Q: The target is a DUF2147 domain-containing protein from Alphaproteobacteria.

Target sequence: MHQMKCVPFAVVVGLTALAGSASAAPSRGVFGHWLTDDGAGIVEVKRCGASLCGTLVRVLDPKAPAHDINNPDASLRGRPLVGVPIIYGMHPDGDGWKGGRAYDPKAGRSYRASLALGEKGRLDVTGCILFLCQTKHWTRVAEESGR

Starting minibinder, the first template: SDEEKEEFKKFLIDLIFDKGQNKLFKPLIDAAYELKAAAEAGGGADDDELLEKLQKVYYEVLKSNQ

The two are predicted to dock like this:
């Protein structure tokens, strides 16, 4: 009769708390890359001087033209759609950015605009014509360029 | 009434910011942008006056499409 000996093995796994930690990607607030509410493109929001600029950096709509053909200014219609200013003329105001404009190249129209971070890390883009306003919600592009 | 004004405002917002262009009410959309341009040039009309102007265009569009 031989007695079997099991080696007691107690491993304190102190790493389980790390699995639950939300590693904070750097928060850039309103800055970064944003998928538009209709999914048609990606806008990069960055500082430009004392203002804030949003530039169309990618077109995802396969039916979109290569150029800014719907622009009301005929001299601008030849410019590439990628690189077009989408958001401009913003300045800081409280928790957001206000006093700017948004340009929709699909409609060939611009709006008075403001930006703020919204729920779930979305970008709330408010556009107005006169006293008539609508807020759209853009989603942050998940990418490694969170710097 | 105030309720009718709010319903018309909501209709205008949906119309103006609609992603698929509305050809029937294009004259109403164009009128909104003309009033925007006039207001930016220093026009002093209040919101109710602007809403009444847009409502008049709305009814003109309805009449012309009977």
């Amino acid at each position: 009769m031989h007695q079997m000996k099991c080696v007691p093995f107690a491993v304190v796994v102190g790493l389980t708390a790390l699995a639950g930690s939300a590693s904070a990607a750097p928060s850039r607030g309103v800055f970064g890359h944003w998928l538009t509410d209709d999914g048609a493109g990606i806008v990069e929001v960055k500082r430009c001087g004392a203002s804030l600029c949003g530039t169309l950096v990618r077109v995802l709509d396969p039916k979109a033209p290569a150029h800014d053909i719907n622009n009301p200014d005929a001299s601008l219609r030849g410019r590439p759609l990628v690189g077009v200013p989408i958001i401009y003329g913003m300045h800081p105001d409280g928790d957001g950015w206000k006093g700017g404009r948004a340009y929709d190249p699909k409609a060939g129209r611009s709006y008075r605009a403001s930006l703020a971070l919204g729920e779930k890390g979305r970008l709330d883009v408010t556009g107005c014509i006169l006293f008539l306003c609508q807020t759209k919600h853009w989603t942050r592009v998940a990418e490694e360029s969170g710097r | 009434s105030d309720e009718e004004k709010e319903e018309f405002k909501k209709f205008l917002i949906d119309l103006i910011f609609d992603k698929g262009q509305n050809k029937l009410f294009k004259p109403l959309i164009d009128a909104a942008y003309e009033l925007k341009a006039a207001a930016e040039a220093g026009g002093g009309a209040d919101d109710d006056e602007l809403l009444e102007k847009l409502q008049k265009v709305y009814y003109e569009v309805l009449k012309s499409n009977q």

A: All structures and binding effects here are computed rather than measured, and may be mistaken.

Q: Is the binder variant E40P+D47S predicted to be affinity-enhancing, affinity-reducing or neutral?

A: Affinity-reducing. E40 in helix 2 forms a salt bridge with the target's R101, whereas proline makes no lasting contact and may strain the helix. Position 47 in helix 3 still rests against target F131 as serine. A new backbone hydrogen bond from binder F17 to target K136 evidently does not compensate.

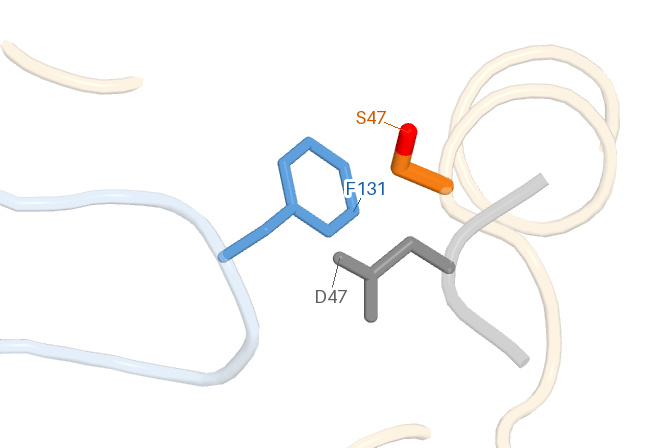
D47S beside target F131, with the old side chain gray, the new one orange and target residues blue. The close-ups each come from a single predicted structure, whose polar contacts are dashed; the discussion ignores those that don't recur across predictions.

Q: Is K9R+D47A tolerated without a predicted loss of affinity?

A: No, affinity is lost. In helix 1, arginine keeps lysine's contacts with target F131 and L132, and alanine still meets F131. Binder K26 comes near the target's R109, a possible repulsion, but the contacts offer no clear explanation.

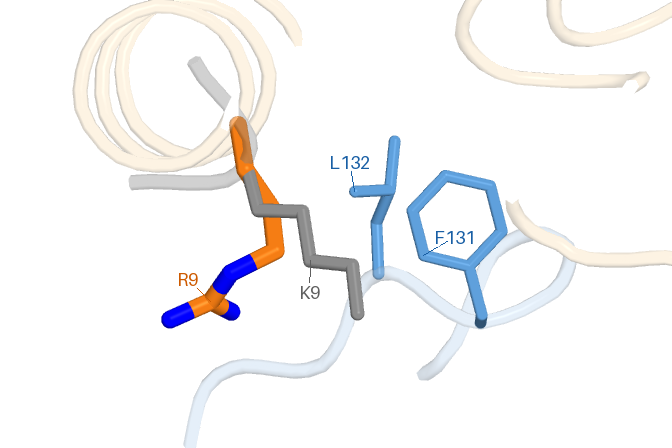
K9R with target F131 and L132.

Q: Is modelled binding preserved, improved or reduced following L12F+L50H?

A: Reduced. Position 12 in helix 1 stays against target L132. In helix 3, L50 touches both L130 and F131 of the target, but histidine reaches only L130. A polar ring probably suits this greasy loop less well, though L12F may share the blame.

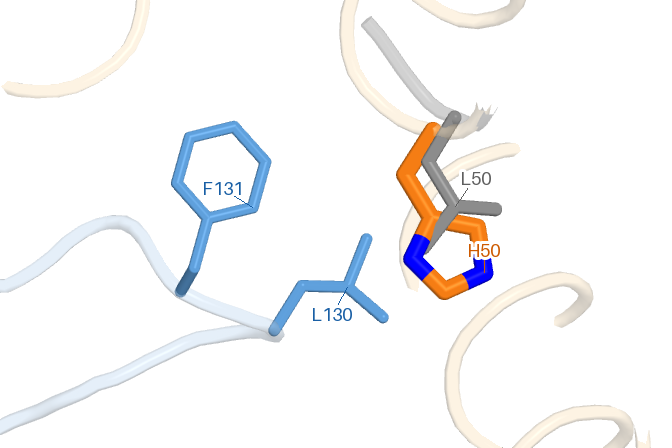
L50H with target L130 and F131.

Q: Does L35F+E40K leave predicted binding unchanged?

A: No, it goes down. Position 35 in helix 2 only grazes target L130 with either side chain. Lysine at 40 gives up the salt bridge to target R101 and carries the same charge as that arginine. Binder F17 gains a backbone hydrogen bond to target K136 and binder Q21 meets target K106, apparently to little benefit.

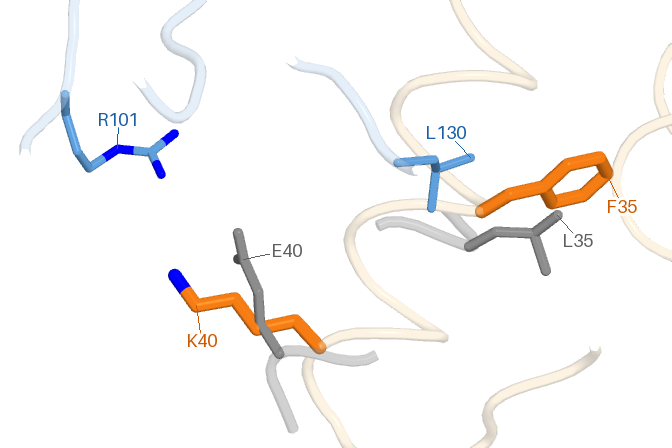
L35F and E40K with target R101 and L130.

Q: How do the predictions classify L12F+D47V?

A: Strongly affinity-reducing. The template's L12 and D47 lie against target L132 and F131, but the variant cannot be placed reliably, so its contacts are unknown. Both variants containing L12F do worse, hinting that the ring is too bulky without isolating its effect.

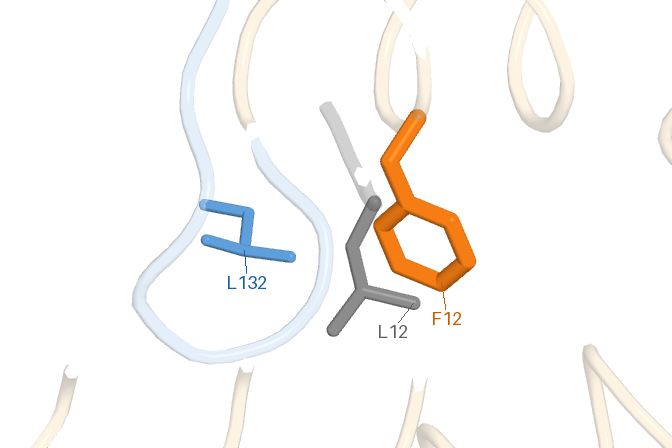
L12F beside target L132.

Q: Do the predictions show A32Q+Y33E being tolerated?

A: No, much affinity is lost. In helix 2, Y33 lies against the target's R109 and I129, while glutamate merely brushes R109. Glutamine at 32 makes fuller contact with I129 than alanine does, and the backbone of binder I16 bonds to R109. Neither seems to replace the ring's nonpolar surface.

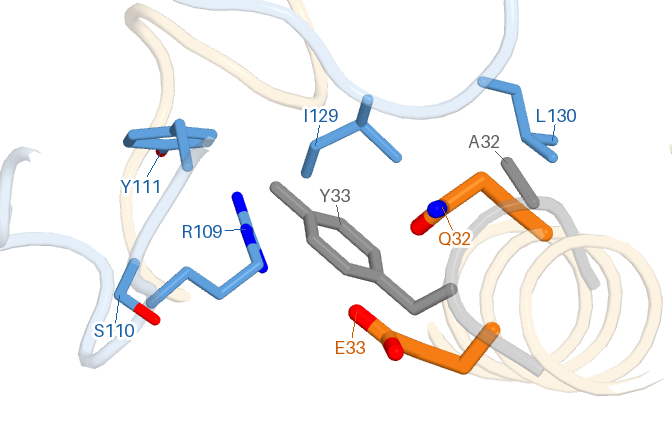
Y33E and A32Q with target R109, S110, Y111, I129 and L130.

Q: Following K9E+L51V, is computed binding preserved, improved or reduced?

A: Reduced. Glutamate still touches target F131 and L132, valine in helix 3 still touches F131, and binder F17 gains the backbone bond to target K136. Shorter side chains may cover the hydrophobic loop less fully, but the contacts do not reveal the cause.

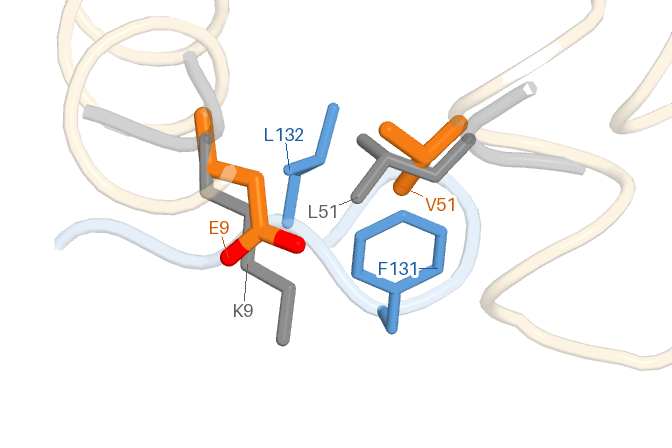
K9E and L51V with target F131 and L132.

Q: Is predicted binding unchanged by F17H+D47S?

A: No, it drops sharply, and no dependable binding arrangement emerges. In the template, F17 of helix 1 nestles against the target's Y111, G127, C128, C133 and Q134. Smaller, more polar histidine probably fills this site poorly. D47S costs less when paired with E40P, which points toward F17H.

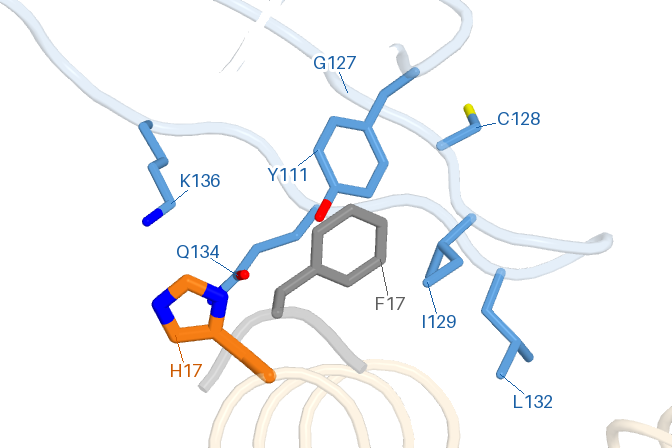
F17H with target Y111, G127, C128, I129, L132, Q134 and K136.

Q: Which class is expected for K9Y+D47E?

A: Strongly affinity-reducing. K9 and D47 both contact target F131, and K9 also meets L132. Larger side chains at both positions might crowd that loop, but the variant's placement is too uncertain to tell.

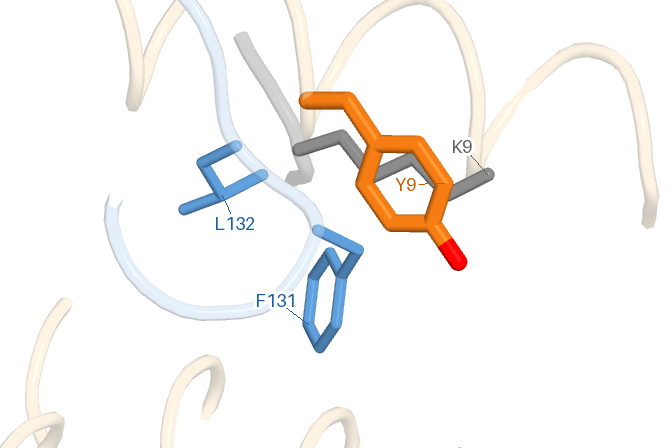
K9Y with target F131 and L132.

Q: Is Q21N+Y33F tolerated without loss of modelled affinity?

A: Yes, and it even improves, so this variant becomes the template. In the loop after helix 1, Q21 has no stable partner, whereas asparagine touches target K106. Phenylalanine keeps target R109 and I129 and adds Y111, perhaps because losing the hydroxyl lets the ring settle closer. The backbones of binder I16 and F17 gain hydrogen bonds to target Y111 and K136, although binder D18 approaches the like-charged target D37. Neither substitution can be credited alone.

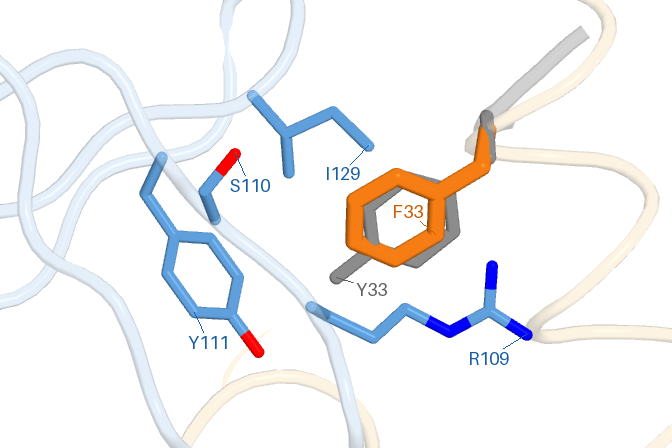
Y33F with target R109, S110, Y111 and I129.

Q: Is predicted binding preserved, improved or reduced with L12N+D18G?

A: Greatly reduced. Asparagine loses the contact with target L132. Glycine escapes target D37 but forfeits D18's hydrogen bond to target Q134 and salt bridge to K136. The binder shifts: its L28 and A32 meet target L132 and I129, while its I13 leaves Q134 and its I16 leaves Y111 and I129. Helix 1 seems to have lost both a nonpolar and a polar foothold.

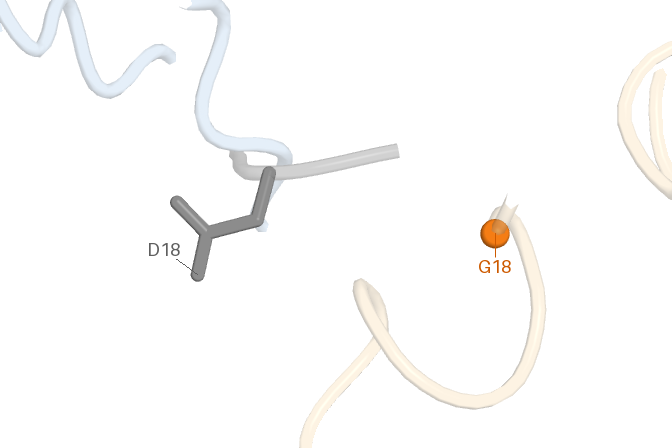
D18G, with the old binder laid onto the new pose and no target residue near enough to draw.

Q: Does F17Q+D47R leave computed binding as it is?

A: No, it falls steeply, with no trustworthy model of the complex. The template's F17 now also reaches target I129 and L132, and polar, flexible glutamine is probably a poor stand-in for so enclosed a ring. Arginine replacing D47 beside target F131 may contribute too.

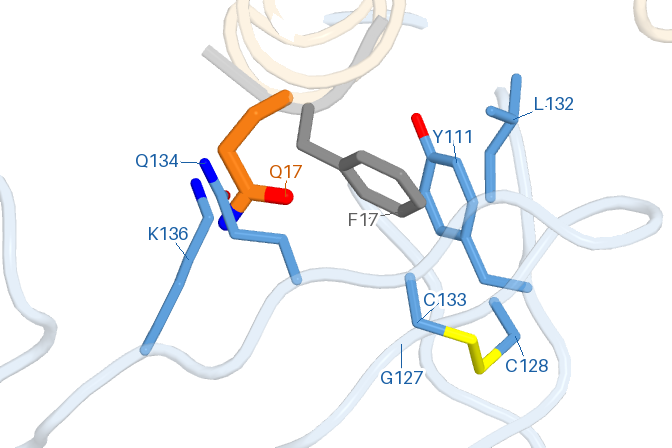
F17Q, laid onto the earlier design's pose, with target Y111, G127, C128, L132, C133, Q134 and K136.

Q: Is F33H+L51H expected to be affinity-enhancing, affinity-reducing or neutral?

A: Affinity-reducing. The histidines keep the same target partners: R109, Y111 and I129 at position 33, and F131 at 51. Binder L35 even gains target L130, and binder D18 moves away from target D37. The contacts do not explain the loss, though burying polar rings may cost more than burying hydrocarbon.

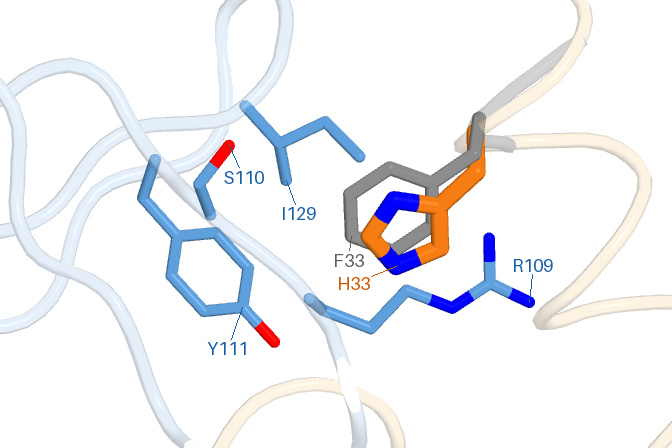
F33H with target R109, S110, Y111 and I129.

Q: According to the predictions, is F33W+K36Y tolerated?

A: No, affinity is lost. Tryptophan keeps phenylalanine's partners. Tyrosine at 36 in helix 2 removes a positive charge near target R101, keeps I129 and L130, adds Y111 and hydrogen-bonds to the backbone of R112. Binder E40 also pairs with R101. However, binder F17 loses target I129 and L132, and binder I16 loses its bond to Y111, suggesting that the extra bulk displaces helix 1.

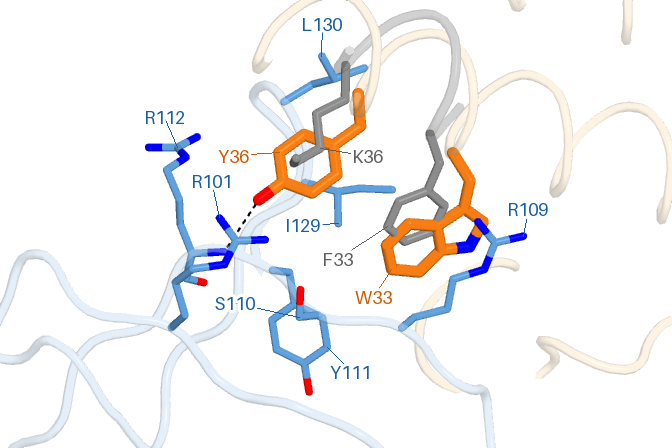
K36Y and F33W with target R101, R109, S110, Y111, R112, I129 and L130.

Q: Does I13K+D47Y preserve, improve or reduce modelled binding?

A: It reduces it greatly. I13 in helix 1 touches target L132 and Q134; lysine keeps Q134 and bonds to the backbone of C133, but leaves L132. Tyrosine adds target L130 to F131, and binder E40 pairs with target R101. Meanwhile, binder F17 loses target C128 and binder I16 its bond to Y111. A charge within helix 1's nonpolar face plausibly outweighs the gains.

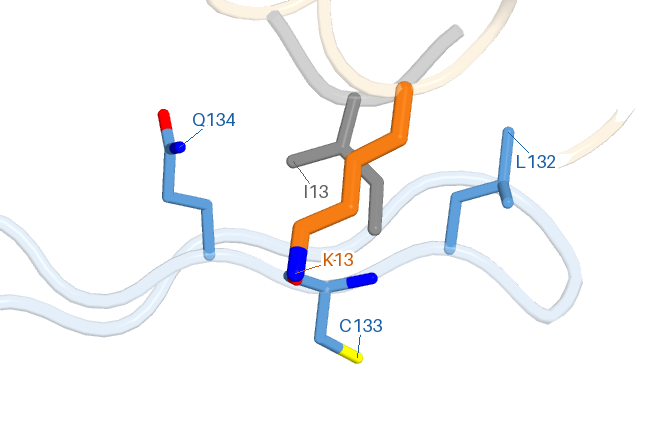
I13K with target L132, C133 and Q134.

Q: Does K19Q+F33D leave predicted binding unchanged?

A: No, it goes down. Loop position 19 has no consistent target contact either way. Aspartate trades the ring's packing against target R109, Y111 and I129 for a salt bridge to R109, while binder D30 loses its own bridge to that arginine. Binder I16 and F17 also lose I129. The charge pair seems merely to move, at the expense of nonpolar contact.

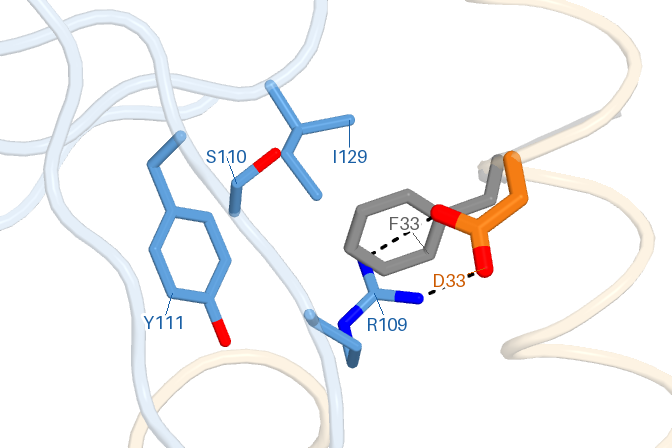
F33D with target R109, S110, Y111 and I129.

Q: How do the predictions classify G20P+L50I?

A: Affinity-enhancing, and it becomes the template. G20 only skims target A107, whereas proline sits against it and may stiffen the binder's loop, where N21 now hydrogen-bonds to the backbone of target K106. In this template L50 touches only target F131, while isoleucine also reaches L130. Binder I16 loses its bond to target Y111, but binder D18 is no longer near target D37. Either substitution, or both, could supply the gain.

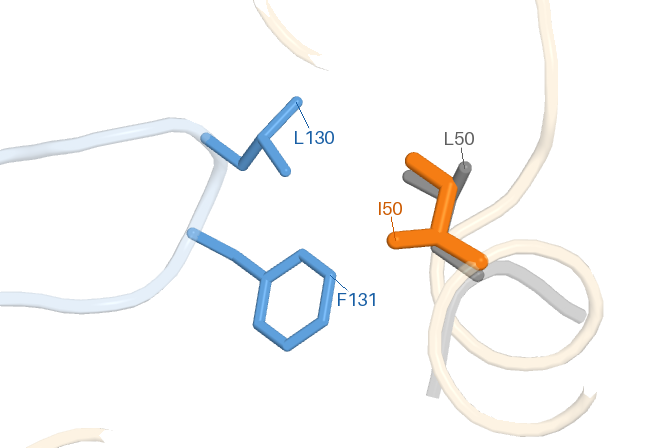
L50I with target L130 and F131.

Q: Which design is best overall?

A: The one carrying G20P+Q21N+Y33F+L50I, which is predicted to bind far better than the start, with a confidently modelled interface.

Its sequence: SDEEKEEFKKFLIDLIFDKPNNKLFKPLIDAAFELKAAAEAGGGADDDEILEKLQKVYYEVLKSNQ

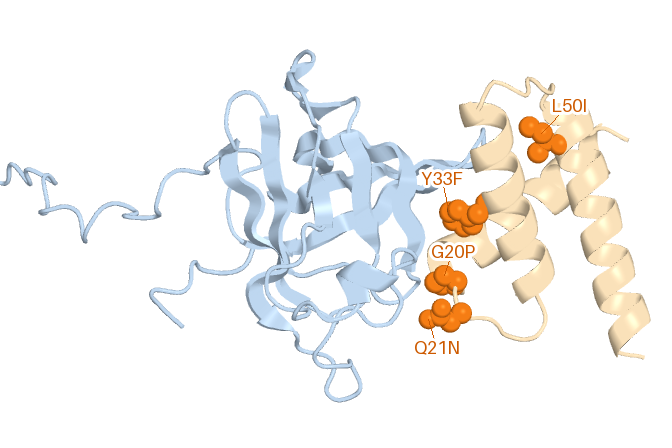
The whole final complex, with the target pale blue, the binder pale orange and side chains that differ from the start as orange spheres.

Q: What does this target want from a binder?

A: The predictions favor snug nonpolar coverage of target Y111 and the stretch from G127 to Q134. On the binder, that means phenylalanine at 17, supported by aliphatic L12, I13 and I16, and a second phenylalanine at 33 against target R109, Y111 and I129. Binder K9, K36, D47, I50 and L51 surround the target's L130 and F131.

Around that core, the favored design pairs binder D18 with target Q134 and K136, and binder D30 with target R109, while its P20 and N21 meet target A107 and K106. Binder E40's salt bridge to target R101 comes and goes, and is absent from the final model.

The predictions disfavor polar or charged replacements at binder positions 12, 13, 17 and 33, histidine at 50 or 51, and extra bulk at 12 or at 33 and 36 together. Every variant altering K9, E40 or D47 also does worse. Because the substitutions all come in pairs, these preferences are inferences, but added contacts repeatedly fail to help when the packing around F17 loosens.